# Design review: a minibinder against oxidized purine nucleoside triphosphate hydrolase

The binder covers a patch of loops and strands on oxidized purine nucleoside triphosphate hydrolase, where aromatic side chains and glycine backbone lie among basic and acidic residues. The starting design is a helical minibinder of 65 residues. The structures and binding effects described here may be plausible, but all are computed and none is measured.

Target sequence: MGISRLYTLVLVLEPQRVLLGMKKRGFGVGRWNGFGGKVQEGETIEDGAKRELQEESGLTVDALHKVGQIVFEFAGDPELMDVHIFRTDSVRGTPVESDEMRPQWFQLDQIPFEDMWPDDRYWFPLLLQKKKFHGYFKFRGHNTILEHTLREVDTA

Starting binder: MTEKELEKKLKELFKKNPELYKKFLKEAFGDLYDEYKDDPEKFYKSDFFEDFLLSFRVQYPELLR

The predicted pose of the binder on its target:
Amino acid sequence: MGISRLYTLVLVLEPQRVLLGMKKRGFGVGRWNGFGGKVQEGETIEDGAKRELQEESGLTVDALHKVGQIVFEFAGDPELMDVHIFRTDSVRGTPVESDEMRPQWFQLDQIPFEDMWPDDRYWFPLLLQKKKFHGYFKFRGHNTILEHTLREVDTA
Amino acid sequence: MTEKELEKKLKELFKKNPELYKKFLKEAFGDLYDEYKDDPEKFYKSDFFEDFLLSFRVQYPELLR
Repeated sequence: MGISRLYTLVLVLEPQRVLLGMKKRGFGVGRWNGFGGKVQEGETIEDGAKRELQEESGLTVDALHKVGQIVFEFAGDPELMDVHIFRTDSVRGTPVESDEMRPQWFQLDQIPFEDMWPDDRYWFPLLLQKKKFHGYFKFRGHNTILEHTLREVDTA
Repeated sequence: MTEKELEKKLKELFKKNPELYKKFLKEAFGDLYDEYKDDPEKFYKSDFFEDFLLSFRVQYPELLR
């Protein structure tokens, strides 16, 4: 096990729709994703999640619900991505396009999995059922999952 | 390999292969391409370089070995 770095991911999930952002530059460019990024020194994981949501979408939130944790390994890279995943249905504001992300609402039966990271097909069903989960995905490059584990948990 | 070691290897790679720098910059940071394509030293000092390094090492891990 290598050194890990903390990341956040926020899904704005309403009963009939989910908000995703098209990544406009950088890691994951060209894919729809939730909103998030690296946790900064001196902030909590949840505070980092709220900050990234605001920076990338313009939305603010009072409370986030921790729903999962997934560790990502990329073959050849010793640094693991320790991603903490949150959901919310109580945001304030209207989604605004930023330099990083172009927000769009998707109906839950029209989630664009083919234009998302390939692991999302595995855990989004759990997210949509409001289940909590822990996972691990090992990638080769951006498109190939070499191995994975995923399990439901009582506490995320 | 430390992040500083990866940065050094990346910079050496792009010094030898400037077209690879331009290609990847366009792929991953296309909206910034015109600003940085001819000035990689400026890009290395920018707030975008850390994300660029992550993107590159995931895409081409063998080139930074």

On the target, one loop presents R25, G26 and F27. The binder meets R25 and G26 with A28, F29, D31, L32 and F48, while D51, L54, S55 and V58 of its helix 5 gather around F27. The same helix reaches the target's basic R5 and K38, its acidic D77 and E79, and its F74, G141 and H142. Each variant is made from, and compared with, the best design so far, called the incumbent.

## A28V+G30P+L53S

Once A28V+G30P+L53S is in place, the binder is predicted to bind the target more loosely. In helix 2, V28 keeps the backbone hydrogen bond to target G26 and adds packing against it. In helix 3, P30 grazes target K24 where glycine had no lasting contact, and position 53 in helix 5 engages the target with neither side chain. Elsewhere, binder L32 comes off target R25, and binder E3 no longer lies near target E79. Proline may strain the backbone, or serine may weaken the fold, but this variant cannot separate them. The starting design remains the incumbent.

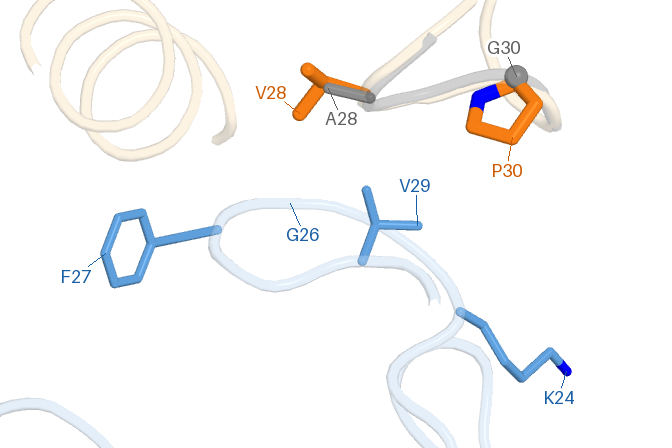
A28V and G30P beside target K24, G26, F27 and V29, with old side chains in gray, new ones in orange and target residues in blue. Throughout, dashed lines are the polar contacts of just the one model drawn; the text goes by what most predictions agree on, which may be fewer bonds.

## M1L+F48I+D51V

The predicted interaction between the target and the M1L+F48I+D51V variant suffers badly. In the incumbent, the terminal M1 only brushes target P78, while F48 rests against target R25 and D51 touches target G26 and hydrogen-bonds to the F27 backbone. The variant cannot be placed reliably, so its contacts are unknown. Losing an aromatic face against arginine and losing a hydrogen-bond acceptor are both plausible costs. None of the substitutions is kept.

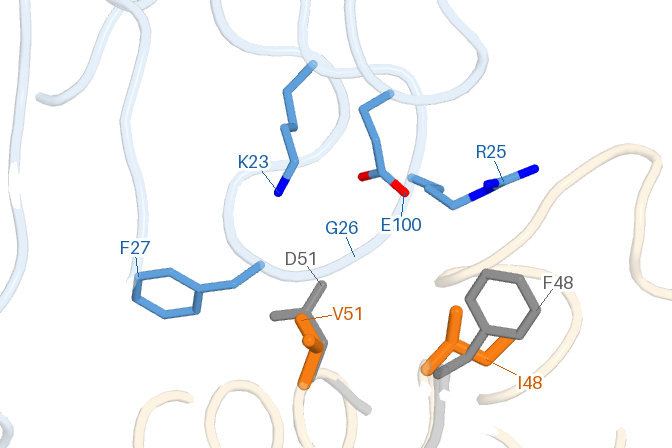
D51V and F48I laid onto the incumbent's pose, with target K23, R25, G26, F27 and E100.

## D51W

It would seem that D51W leaves predicted affinity for the target far lower. The aspartate in helix 5 fits against target G26 and bonds to the backbone of F27, whereas the tryptophan variant has no dependable binding mode. An indole cannot accept that hydrogen bond and is probably too bulky for the space beside the loop. D51 stays.

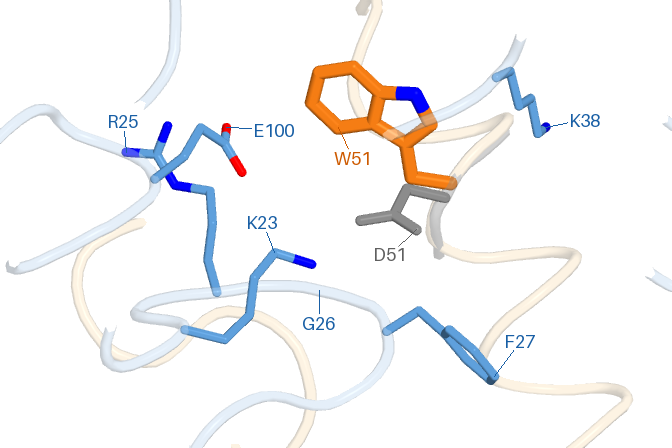
D51W overlaid on the incumbent's pose, among target residues including G26, F27 and K38.

## E3K+L10I+A28V

Consider E3K+L10I+A28V, which is predicted to worsen binding greatly. Binder E3, in helix 1, forms a salt bridge with target R5 while lying near target E79. Binder L10, in the same helix, has no regular partner on the target, and A28 bonds to the backbone of target G26. No trustworthy complex emerges for the variant. Lysine facing R5 is a reasonable suspect, although the other changes could contribute. The incumbent stands.

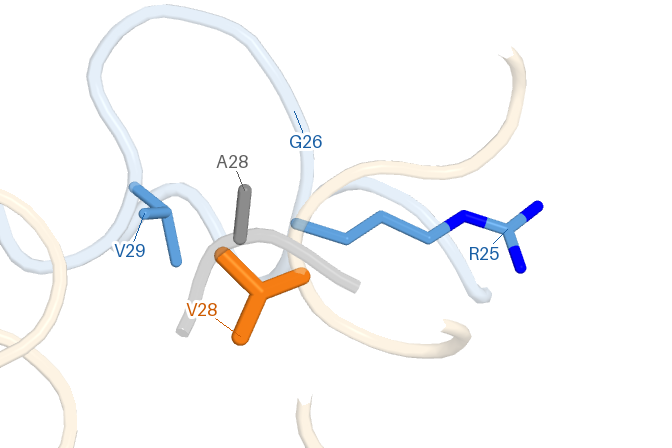
A28V with target R25, G26 and V29.

## D31I

D31I is worth a look, because it severely impairs modelled binding to the target. The aspartate in helix 3 forms a salt bridge with target R25, which isoleucine cannot do, and the variant finds no convincing position on the target. The likely lesson is that R25 needs a countercharge as well as the nonpolar packing it already receives. D31 is retained.

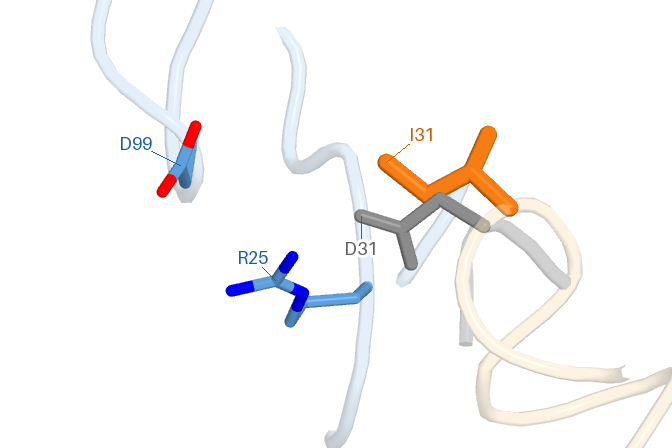
D31I laid onto the incumbent's pose, with target R25 and D99.

## A28V

A28V on its own appears beneficial to predicted binding. The backbone hydrogen bond from helix 2 to target G26 survives, and the larger side chain now packs against that glycine. Binder D51 also gains packing on target F27, while binder L32 loses its contact with target R25. Glycine leaves its backbone accessible, and valine plausibly fills room that alanine leaves empty. The earlier losses in variants containing A28V therefore seem to involve its companions. This variant becomes the incumbent.

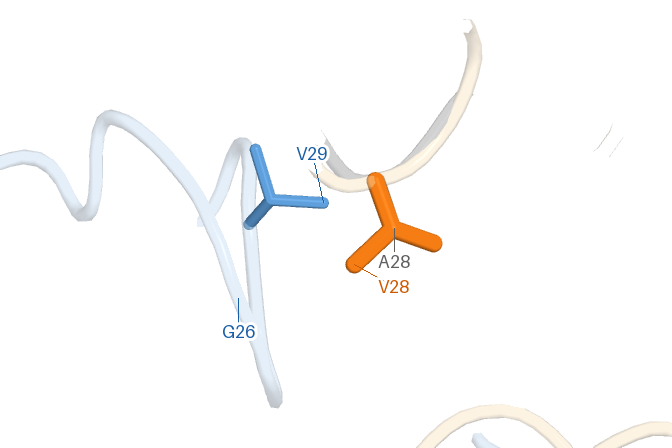
A28V with target G26 and V29.

## S55N

Once S55N is introduced, the binder is expected to hold the target far more loosely. The serine in helix 5 lies against target F27 and hydrogen-bonds to its backbone, but with asparagine the binder's placement becomes uncertain. Asparagine can also form hydrogen bonds, so its extra size and different geometry are the likelier problem this close to the loop. Serine stays.

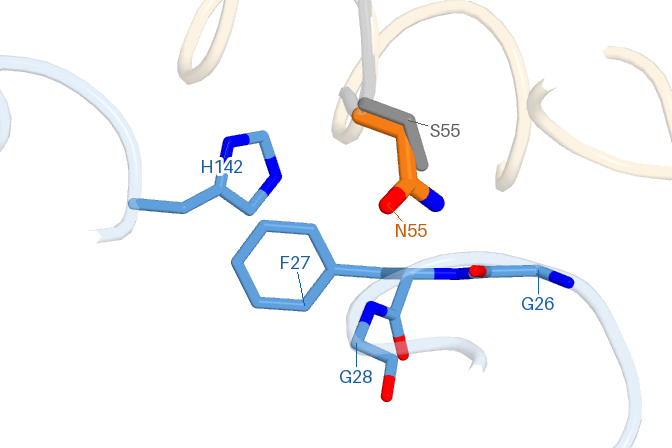
S55N overlaid on the incumbent's pose, with target G26, F27, G28 and H142.

## F29Y+Q59E+R65Q

The computed interaction between the target and the F29Y+Q59E+R65Q variant benefits. In the loop after helix 2, Y29 covers target R25 and G26 as phenylalanine did. In helix 5, the incumbent's Q59 only rests against target H142, whereas E59 also hydrogen-bonds to it. The binder's terminal residue 65 makes no persistent contact in either form.

Binder D51 gains a salt bridge with target K38 but leaves G26, and both D51 and S55 lose their hydrogen bonds to the target's F27 backbone. The new polar contacts may outweigh those losses, and a more negative binder may suit the basic residues of the site, but no single substitution can be credited. All three join A28V in the incumbent.

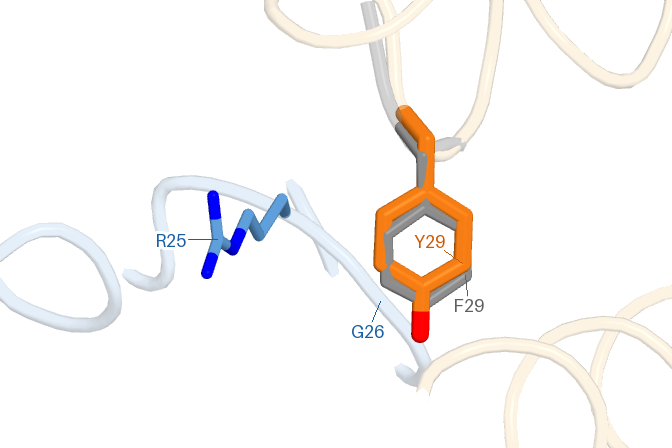
F29Y with target R25 and G26.

## E3K

It would seem that E3K leaves computed affinity for the target much lower. In this incumbent, binder E3 lies near the like-charged target E79 and lacks the bridge to R5 seen at the start. Lysine might be expected to relieve the repulsion, yet the variant has no reliable placement. The incumbent's contacts do not explain this, though repulsion from target R5 or loss of a favorable acid at the start of helix 1 could. E3 is kept.

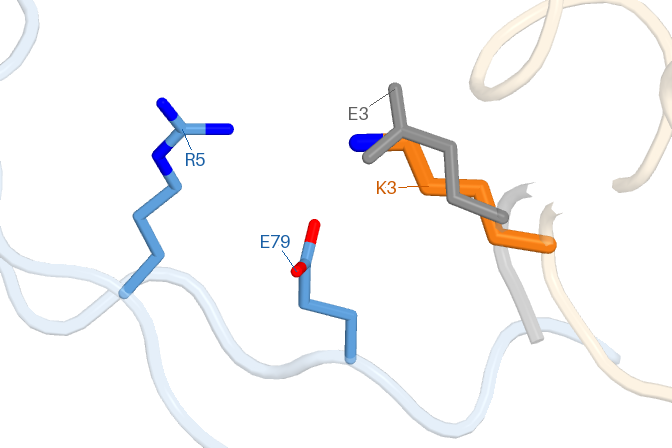
E3K with target R5 and E79.

## E3K+E27Q+E50D

Consider E3K+E27Q+E50D, which sharply worsens modelled binding. Besides reversing the charge near target E79, it alters binder E27, which skims target V29 from helix 2, and binder E50, which pairs with target R5 and lies against K38 from helix 5. The resulting complex is too uncertain to read. Aspartate may fall short of R5, but E3K alone already causes a large loss, so the others cannot be judged here. The incumbent is unchanged.

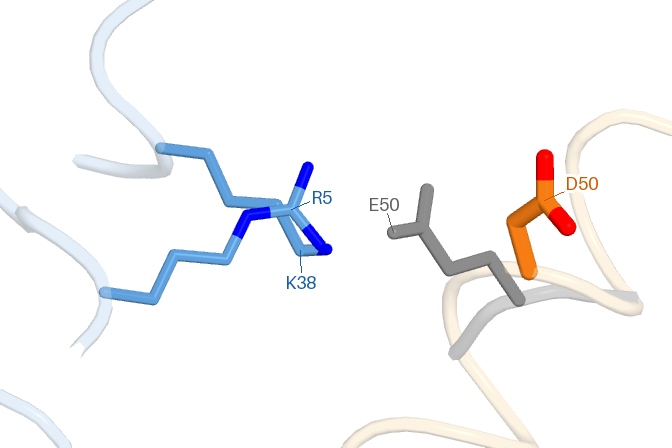
E50D laid onto the incumbent's pose, with target R5 and K38.

## K22R

K22R is worth a look, because it hardly moves predicted binding to the target. Neither lysine nor arginine at this helix 2 position makes lasting contact with the target. Preserving the charge away from the interface presumably changes little that the target can sense. The incumbent keeps K22.

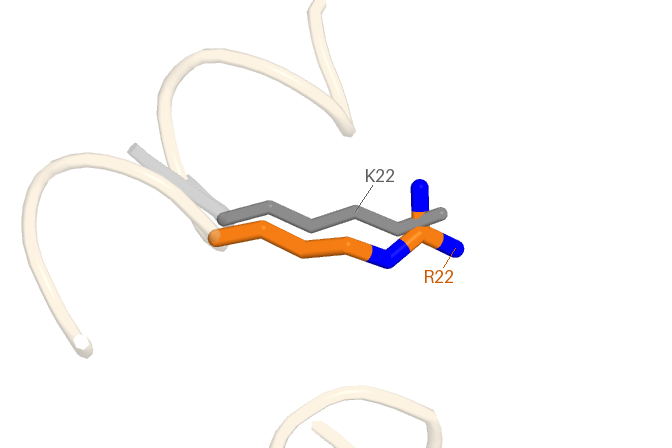
K22R, with no target residue close enough to be drawn.

## G30P

G30P appears strongly detrimental to predicted binding. Neither residue holds a steady contact with the target from this position in helix 3, yet binder R57 in helix 5 loses its salt bridge to target E79. The effect is probably indirect: proline restricts the backbone between binder Y29 and D31 and may alter how the helices sit. That would also fit the loss with A28V+G30P+L53S. Glycine stays.

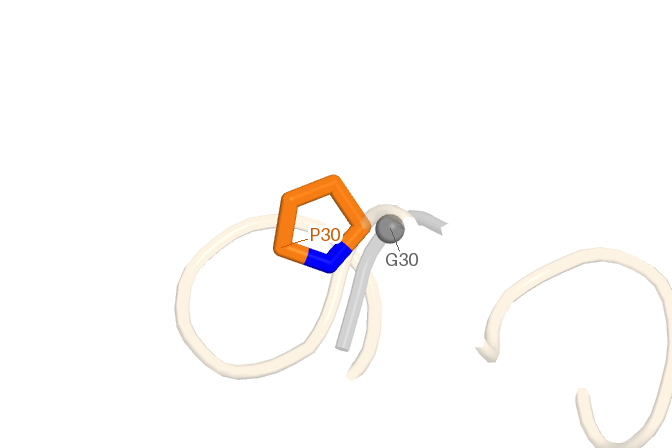
G30P with the old binder laid onto the new pose and no target residue near enough to be drawn.

## E3K+L6A+E27Q

Once E3K+L6A+E27Q is made, the binder is predicted to bind much more weakly. In the incumbent, E3 sits near target E79, L6 in helix 1 has no stable target contact, and E27 only brushes target V29. The variant yields no credible arrangement on the target. E3K could account for the loss, leaving any cost of trimming L6 hidden. Nothing is carried forward.

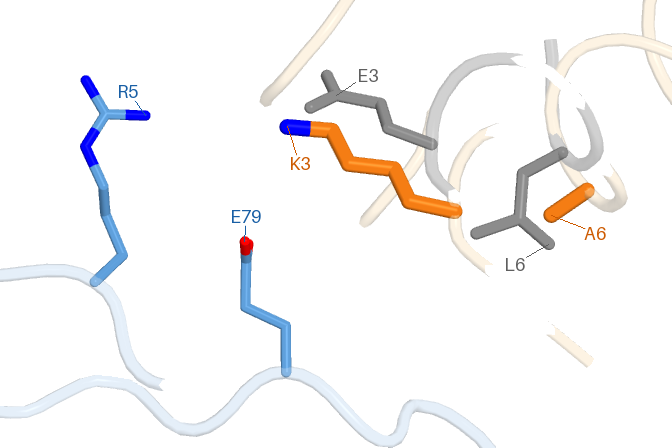
E3K and L6A with target R5 and E79.

## L54I

The modelled interaction between the target and the L54I variant suffers greatly. The leucine in helix 5 presses against target F27, while the isoleucine variant cannot be positioned with confidence. The two residues are alike in size and hydrophobicity, so shape is the likely cause: branching next to the backbone may spoil the fit to F27, and it is less favorable in a helix. L54 is retained.

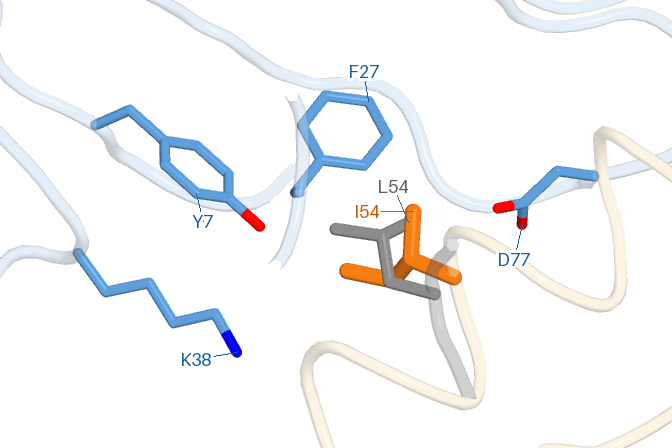
L54I with target Y7, F27, K38 and D77.

## E3K+K42G+E50D

It would seem that E3K+K42G+E50D leaves expected affinity far lower. Binder K42, in helix 4, has no regular contact with the target, whereas E50 engages target R5 and K38 and E3 lies near E79. No dependable structure shows what replaces these contacts. Glycine could loosen the helix and aspartate could lose reach, but E3K again prevents a verdict on either. The incumbent stands.

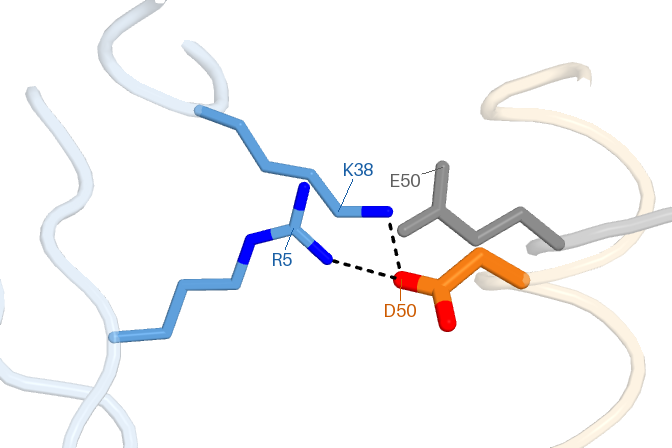
E50D with target R5 and K38.

## E27Q

Consider E27Q, which tends to leave predicted binding alone. Glutamate and glutamine both make only glancing contact with target V29 from helix 2, so the charge seems dispensable here. This suggests that E27Q contributes little to the losses in the combinations containing it. It is not carried forward.

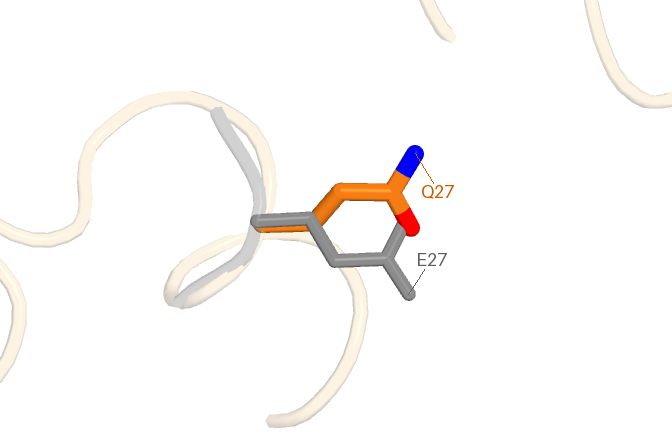
E27Q, with no target residue close enough to be drawn.

## The resulting design and what the target wants

The best design is A28V+F29Y+Q59E+R65Q. It is predicted to bind far better than the starting design, and its interface is modelled with confidence.

Final binder: MTEKELEKKLKELFKKNPELYKKFLKEVYGDLYDEYKDDPEKFYKSDFFEDFLLSFRVEYPELLQ

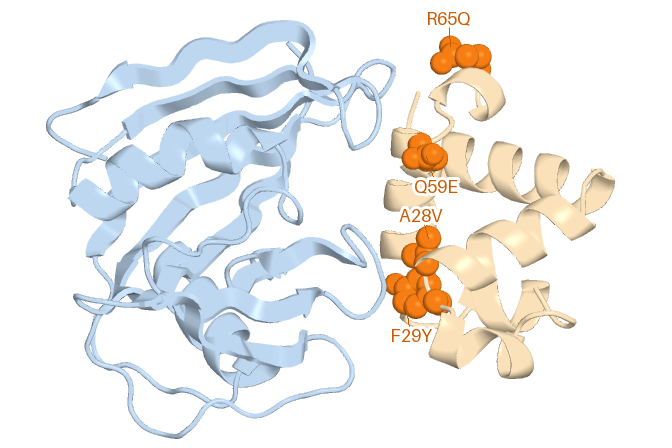
The whole final complex, with the target in pale blue, the binder in pale orange and side chains that differ from the start as orange spheres.

The predictions favor a close fit around the target's R25, G26 and F27. On the binder, that means valine at 28 against G26, aromatic residues at 29 and 48 against R25, and an acid at 31 to pair with that arginine. Around target F27, they favor aspartate at 51, which also bridges to K38, leucine at 54 and a small serine at 55. Binder V58 spans target F27, F74, G141 and H142. Charged binder residues complete the interface: E50 meets target R5, R57 meets D77 and E79, and E59 meets H142. The choices at binder positions 29, 48, 50, 57, 58 and 59 rest on modelled contacts or combined substitutions, as none is varied alone.

The predictions argue against lysine at binder position 3, proline at 30, replacing the acids at 31 and 51 with hydrophobic residues, and even changes as modest as L54I and S55N. They tolerate conservative substitutions at the peripheral positions 22 and 27, with no expected gain in binding.